Mutating a minibinder against a Streptomyces UspA domain

A proline in a target loop, just ahead of an exposed strand, was the landmark of this site: the starting binder gathered methionine, valine and leucine side chains around it. The target was a UspA domain-containing protein from Streptomyces, and the binder a 63-residue miniprotein.

Target sequence: MIVVRGDRAGLAGMHERILLGVGEADTCAEAVRFAFREAELRGCILDVVRAWRRPVYDVSGDRLSAAGPAEEYGRRAAALLDAQLEPVSAAYPHVRTRPATVEGPAGKILVDRSAAADLVITGARRRTGHFGLQLGRASHTLLHHAQSPVAVVPQRH

Starting binder: LEFRYRGLTATPFERDGRRFVLIESQGMAVPVPLDEVEITIRVFDDGTAVVTRGDVLIILPPR

This is the structural model for those sequences.
């Protein structure tokens, strides 16, 4: 049985949630803006996920070293996510967000969470071609396995 | 914009003074805002529907 809220015409998503997958800042800025705007327009909660992984090696300048503890990379991911969301969140003060950092492969995390979302949003770099987009591994995984519609947002140069 | 084609339906509606079209295909649904941005809808033989709104692609994969 599908439950419809009384103030929405037709059936607009059963979960009233939008899922945004956030990667590197240069490849996700337009996707973040799109997600906040869509959450506002649809009256949905915005779930935001930044996937992260502990590297085997850490490279700084010309130096190669063993990776630090996992908590350090988790904290870096959380700080990056906050920095990516803060300026856009200020422009959309009525949008409720649920940011999360999750250790693991981004594609599988987003596919799993797409089961509870009305829309999954991901970014893509532009390139020449029919769609004009370069799809990353996570986007390819979503297109094959997502349990919701998927919005692919091109980034600006 | 209201039509049916190959199991896809597009049904206009309003919410909070804003116009939308509800795109339904193969048990999935997504409301898409209607504004000055052009919307193009394509349906592929495998049942995939692709809505283009500006340069954003909204894909409804087949079931």
């Amino acid at each position: 049985m599908i439950v419809v809220r009384g103030d929405r015409a037709g059936l607009a998503g059963m979960h009233e949630r939008i899922l945004l997958g956030v990667g590197e800042a240069d490849t996700c800025a337009e996707a973040v803006r799109f997600a906040f705007r869509e959450a506002e327009l649809r009256g949905c909660i915005l779930d935001v996920v930044r996937a992260w992984r502990r590297p085997v090696y850490d490279v700084s300048g010309d130096r190669l070293s063993a990776a630090g503890p996992a908590e350090e990379y988790g904290r870096r991911a959380a700080a990056l996510l906050d920095a990516q969301l803060e300026p856009v969140s200020a422009a959309y003060p009525h949008v409720r967000t649920r940011p999360a950092t999750v250790e693991g492969p981004a594609g599988k995390i987003l596919v799993d969470r797409s089961a509870a979302a009305d829309l999954v949003i991901t970014g893509a770099r532009r390139r020449t071609g029919h769609f004009g987009l370069q799809l990353g591994r996570a986007s390819h995984t979503l297109l094959h396995h997502a349990q919701s519609p998927v919005a692919v947002v091109p980034q600006r140069h | 914009l209201e039509f049916r084609y190959r199991g896809l339906t597009a049904t206009p509606f309003e919410r909070d003074g804003r116009r939308f079209v509800l795109i339904e295909s193969q048990g999935m649904a997504v409301p898409v805002p209607l504004d000055e941005v052009e919307i193009t809808i394509r349906v592929f033989d495998d049942g995939t529907a692709v809505v283009t709104r500006g340069d954003v692609l909204i894909i409804l994969p087949p079931r």

That proline was P149. Beside it, the binder's seventh strand (V56 to L60) paired with the target's V150 to V152, while its fourth strand reached a target helix bearing E38, L41 and R42. All structures and binding changes here were computed, and none was confirmed by measurement. Each round mutated the incumbent, the best design so far.

1. For R4S/M28Q, the computation gave weaker binding than for the starting design. Binder M28 had rested against the target's Q147, S148 and P149, whereas R4 had no lasting contact. The variant could not be placed reliably. A polar amide may suit the proline ring less well than methionine, though the two mutations were not separated.

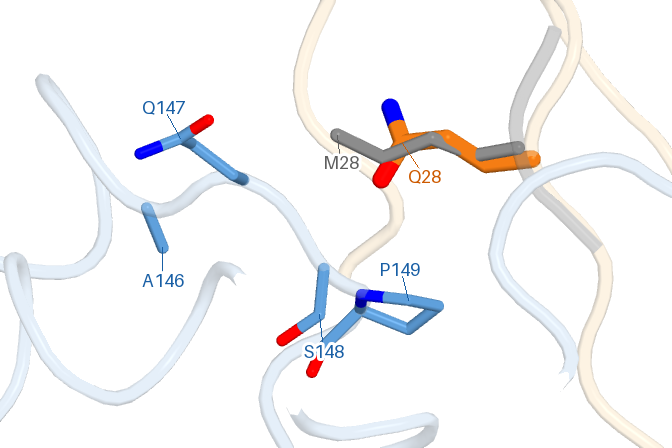
M28Q near target A146 to P149, with the old side chain gray, the new one orange and target residues blue. Dashes in these pictures mark polar contacts in a single prediction; the discussion ignores those that don't recur across predictions.

2. As for M28V/L57I, the binder ended up with far weaker predicted binding. Besides M28, this replaced binder L57, which had touched target L133 and hydrogen-bonded to V152, backbone to backbone. No trustworthy arrangement emerged. Both replacements were hydrophobic but β-branched, so reach and shape may have mattered at one or both positions.

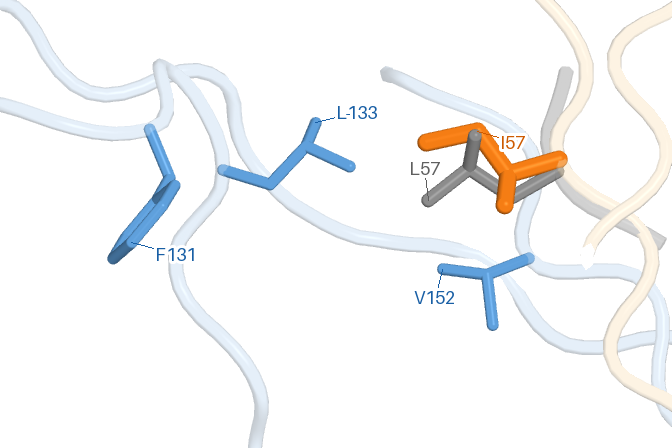
L57I beside target F131, L133 and V152.

3. The L57D/P61V variant probably bound much less strongly, by prediction. Binder P61 had only grazed the target around L143 to P149, and the variant's placement was uncertain. A carboxylate against target L133, where leucine had made a nonpolar contact, was the likelier liability, although valine may have contributed.

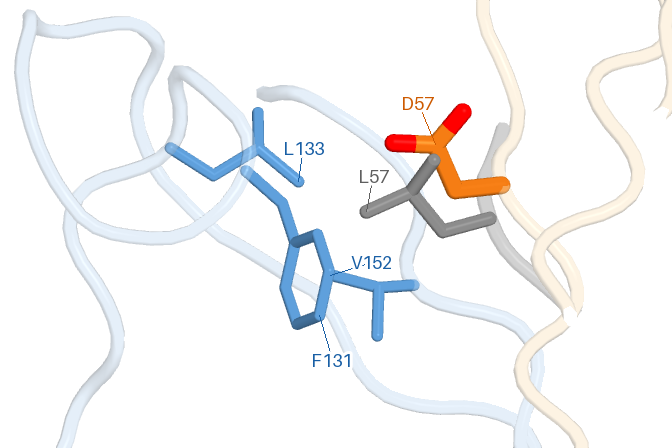
L57D beside target F131, L133 and V152.

4. With F13M/P31K, predicted binding was essentially unchanged. Neither residue at binder position 13 held a contact. K31 gave up proline's packing against target R42, kept the backbone hydrogen bond to it, and formed a salt bridge with target E16 as the binder shifted. The exchange may simply have been even, and the incumbent stayed.

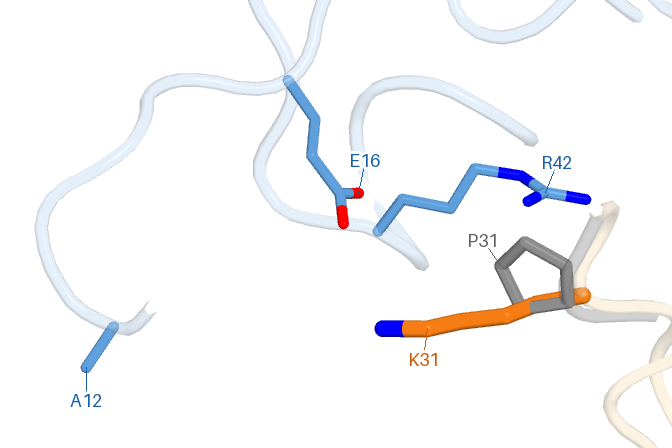
P31K with target A12, E16 and R42.

5. Binding was next modelled for V56W, and the result was a large loss. Binder V56 had nestled against target F34 and V153, at the start of the paired strand. With tryptophan, no dependable complex was found. Since this mutation came alone, the natural inference was that an indole was too large for the space.

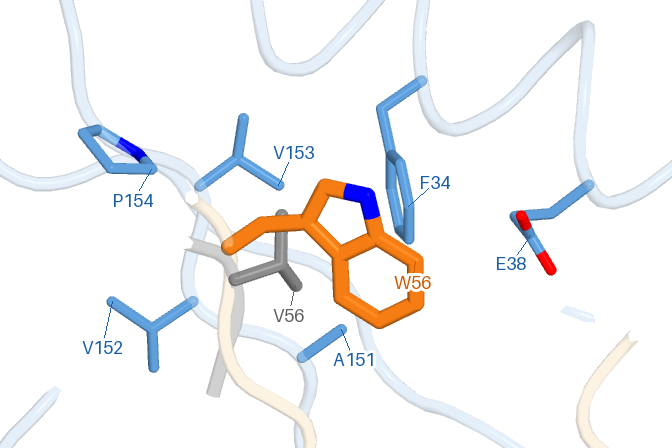
V56W among target F34, E38 and A151 to P154.

6. Computed binding for R15K/P61R was tighter. Binder R15 had merely brushed target L41 and R42, but K15 hydrogen-bonded to the R42 backbone. R61, replacing a marginal proline, bonded to the target's L143 backbone and lay against H144. The binder shifted, and its R63 reached the backbone of target Q147. Long, basic side chains are good donors to exposed carbonyls, which could explain the gain, though neither mutation was isolated. Both were carried forward.

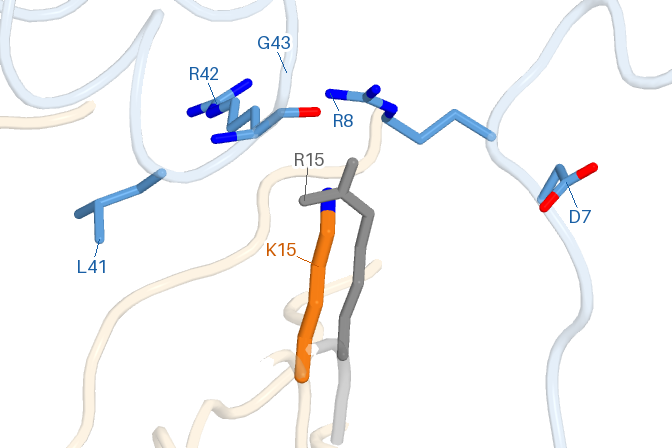
R15K near target D7, R8, L41, R42 and G43.

7. As for L22I/V56A, the binder was predicted to do about as well as the incumbent. Binder A56 still touched target F34 but no longer V153. I22 gained a contact with target G10 that leucine had lacked, and binder R53 settled against target E38, close to the like-charged R37. Position 56 apparently tolerated shrinking better than enlargement, unless I22 masked a cost. Neither mutation was kept.

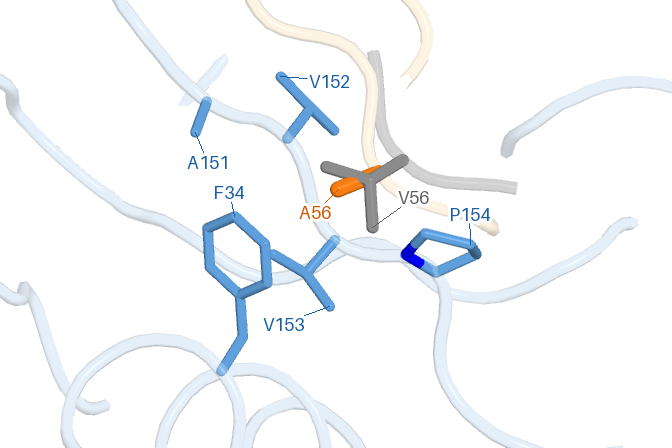
V56A with target F34 and A151 to P154.

8. The Y5E variant was predicted to bind much more strongly. Neither tyrosine nor glutamate at this position, in the binder's first strand, had a persistent target contact. Elsewhere, binder R61 gained packing against target H145 and a hydrogen bond to the A146 backbone. An indirect effect on the binder's fold or charge was possible, but the contacts did not explain so large a gain. Y5E joined the incumbent.

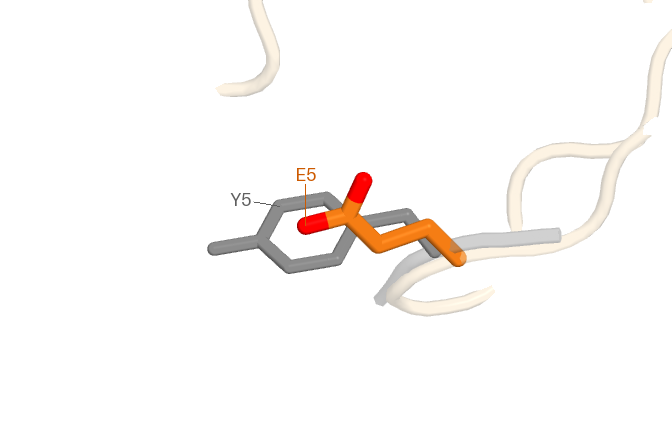
Y5E, with no target residue close enough to be drawn.

9. For R53Y/D55E, the prediction was an improvement on the incumbent. Binder R53 had been skimming target E38, whereas Y53 packed against F34 and hydrogen-bonded to R37. E55 preserved aspartate's salt bridge with target R126 and its contact with P154, and binder D35 regained its salt bridge with target R37. Tyrosine plausibly suited this spot by offering a ring to the phenylalanine and removing positive charge near the arginine, but the longer acid may also have helped. Both were kept.

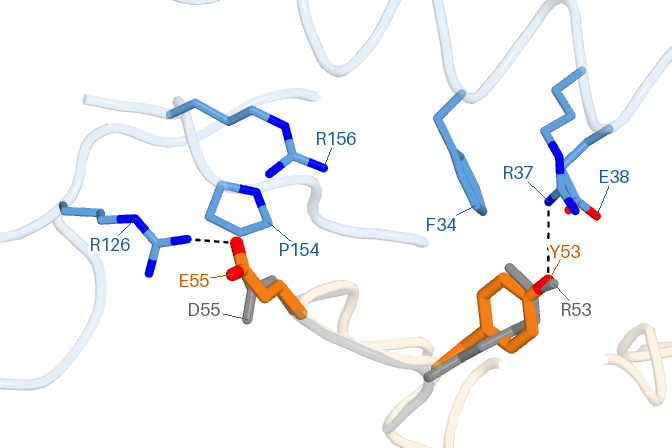
R53Y and D55E with target F34, R37, E38, R126 and P154.

10. When binding was modelled for M28R, the result was a large loss. Binder R28 touched target Q147 and hydrogen-bonded to its backbone, but gave up methionine's contacts with S148 and P149. Binder R63 also lost its own bond to Q147. The arginine seemed to have traded one hydrogen bond for another while leaving the proline less covered.

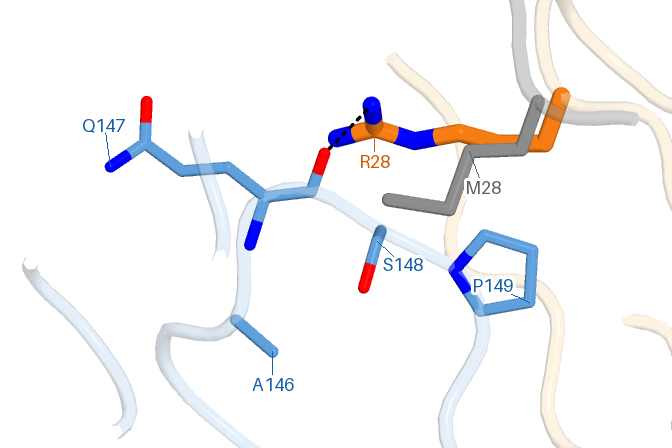
M28R beside target A146 to P149.

11. For T11V/M28R, the computation gave much weaker binding. Binder position 11 stayed out of regular contact with either side chain. R28 again engaged only target Q147, and binder R63 again let go of it. The previous round suggested that M28R was enough to account for this, with no evident rescue by valine.

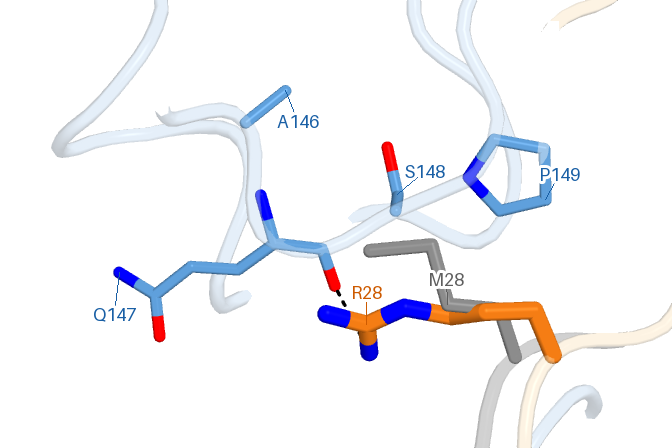
M28R, from the T11V/M28R variant, beside target A146 to P149.

12. As for E24R/A29Q, the binder ended up worse in predicted binding. Position 24 made no stable contact before or after. Binder A29 had lightly touched target D118 and P149, while Q29 instead bonded to the backbone of target G10 and leaned on M14. These additions, near the target's N-terminus, did not explain the decline, and the charge reversal at 24 could have contributed.

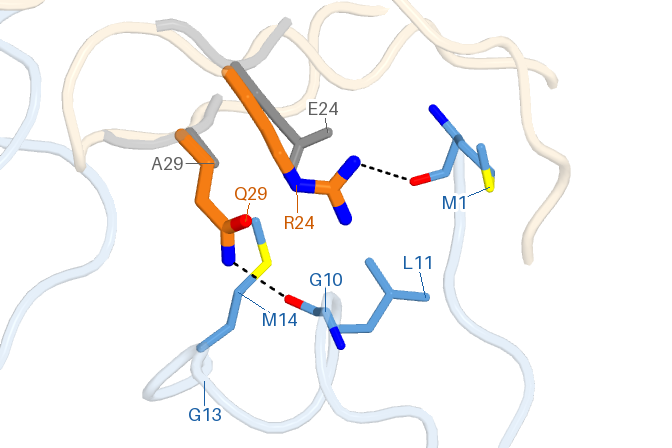
E24R and A29Q, with target M1, G10, L11, G13 and M14.

13. The A29Q/G47D variant probably bound less strongly, according to the model. Binder Q29 again met target M14, this time bonding to the A12 backbone, and position 47 had no settled contact either way. Two losses sharing A29Q cast suspicion on the glutamine, whose changing partner suggested a loosely defined interaction, but it was never tried alone.

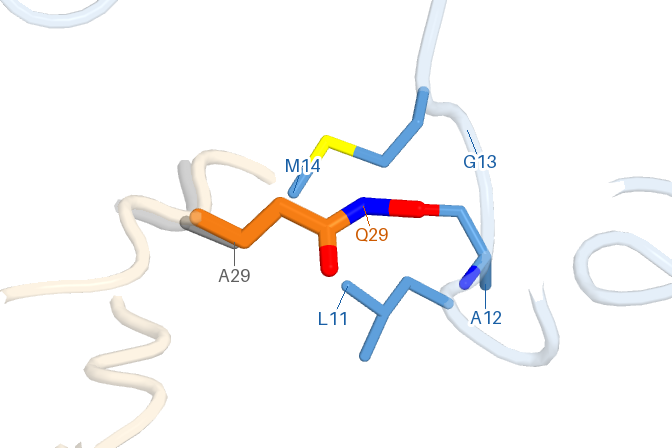
A29Q near target L11 to M14.

14. With S25F, predicted binding was greatly weakened. Neither serine nor phenylalanine engaged the target consistently, yet binder M28 lost its contacts with target Q147 and S148. A bulky ring at the end of the third strand may have distorted the turn that presented the methionine.

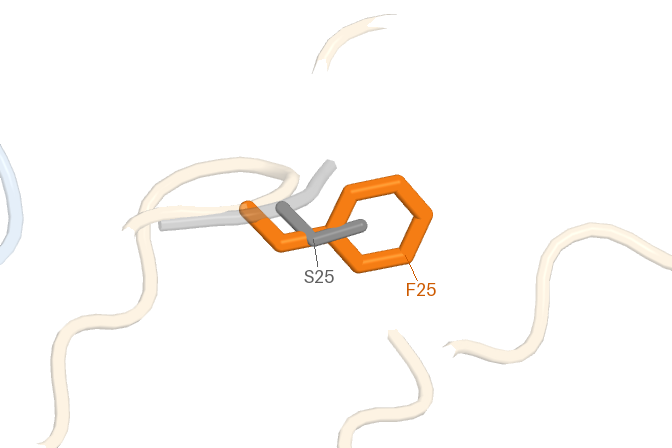
S25F, with no target residue close enough to be drawn.

15. Binding was computed for V56W/I59W, and the result was a large loss. Binder I59 had lain against target L143 and paired with the V150 backbone, while V56 had touched F34 and V153. The variant had no convincing placement. V56W had already done comparable damage alone, so little could be learned about I59W.

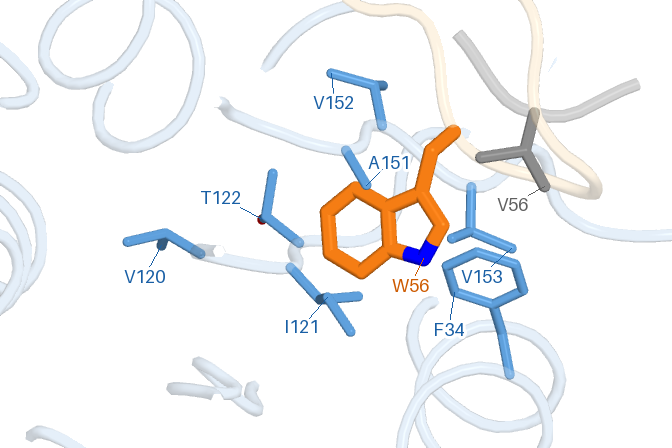
V56W, with the variant laid onto the earlier design's pose, near target F34, V120 to T122 and A151 to V153.

16. Computed binding for I58L/I59R was much weaker. Binder I58 had covered target A151, next to I59 on L143, and the variant's position could not be established. Arginine brought charge to a nonpolar contact, and both mutations removed strand-favoring β-branched residues. Either effect could have unsettled the pairing.

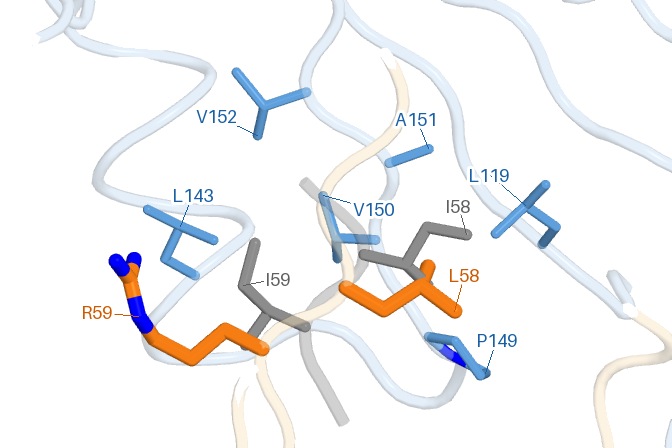
I58L and I59R, with the variant laid onto the earlier design's pose, near target L119, L143 and P149 to V152.

17. As for L57A/R61Y, the binder ended up with far poorer predicted binding. Alanine removed most of the side chain that had met target L133. Tyrosine replaced an arginine that by then bonded to the target's H144 and A146 backbones and rested on H144. The complex could not be modelled reliably, and either change might have been responsible.

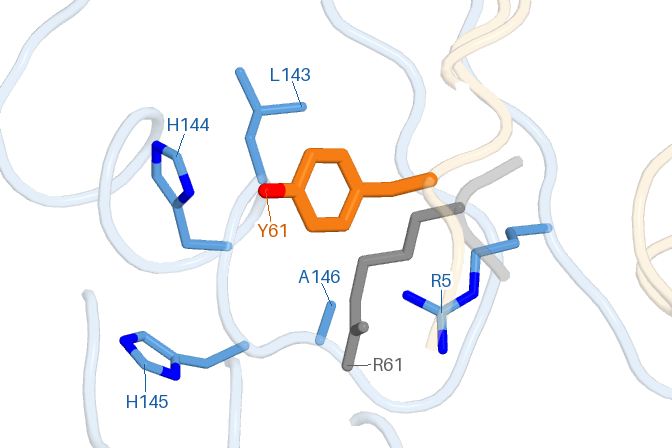
R61Y near target R5 and L143 to A146.

18. The K15A/V30Y variant was expected to bind much less strongly. Binder A15 lost lysine's bond to target R42 and touched target L11 instead. Y30 left target P149, where valine had sat, to contact E38, R42 and L119 and hydrogen-bond to E38. The binder shifted, losing its P31 backbone bond to target R42 and its P33 contact with target L41. The ring may have pried the fourth strand off the helix, although K15A could share the blame.

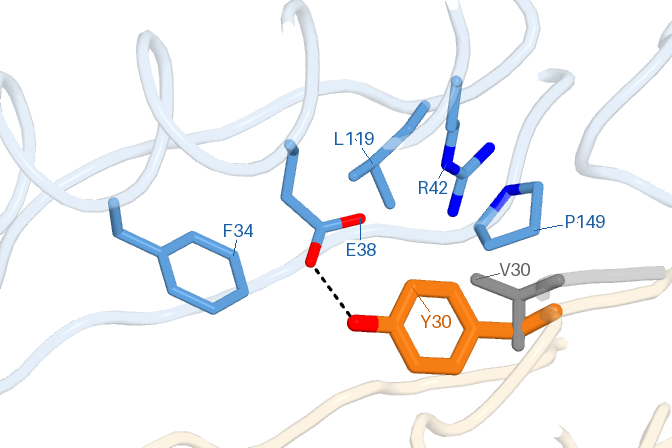
V30Y among target F34, E38, R42, L119 and P149.

The best design overall came from round 9 and carried Y5E/R15K/R53Y/D55E/P61R. Its predicted binding was far better than the start's, and its interface was modelled with confidence.

Final binder: LEFRERGLTATPFEKDGRRFVLIESQGMAVPVPLDEVEITIRVFDDGTAVVTYGEVLIILRPR

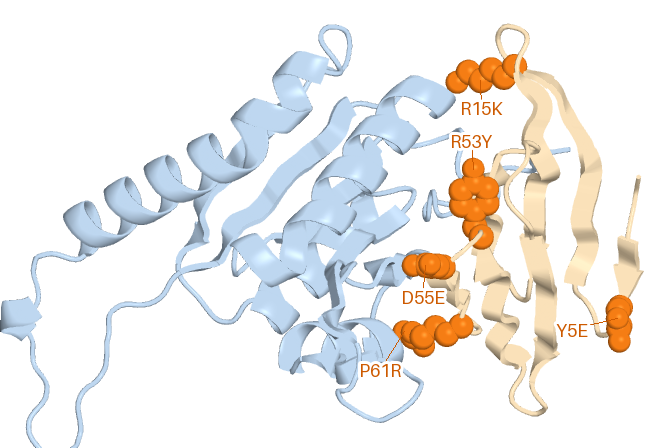
The final complex, with the target pale blue, the binder pale orange and side chains that differ from the start as orange spheres.

The predictions favored a binder that paired with target V150 and V152 through a modestly sized, hydrophobic strand: a small residue at 56 against F34, L57 against L133, I58 against A151 and I59 against L143. They also favored covering target P149 with binder M28, V30 and L60, and keeping the backbone bond from position 31 to target R42.

Around that core, the preferred design had basic side chains at 15, 61 and 63 bonding to target backbone, tyrosine at 53 by target F34 and R37, and acids at 35 and 55 facing target R37 and R126. Glutamate at 5 was strongly favored despite lying off the interface. The clearest things to avoid were tryptophan at 56, arginine at 28 and phenylalanine at 25. Paired mutations also argued, less directly, against replacing L57, putting charge into the paired strand, or enlarging 29 or 30. New hydrogen bonds brought no predicted benefit in the variants that gave up contact with target P149.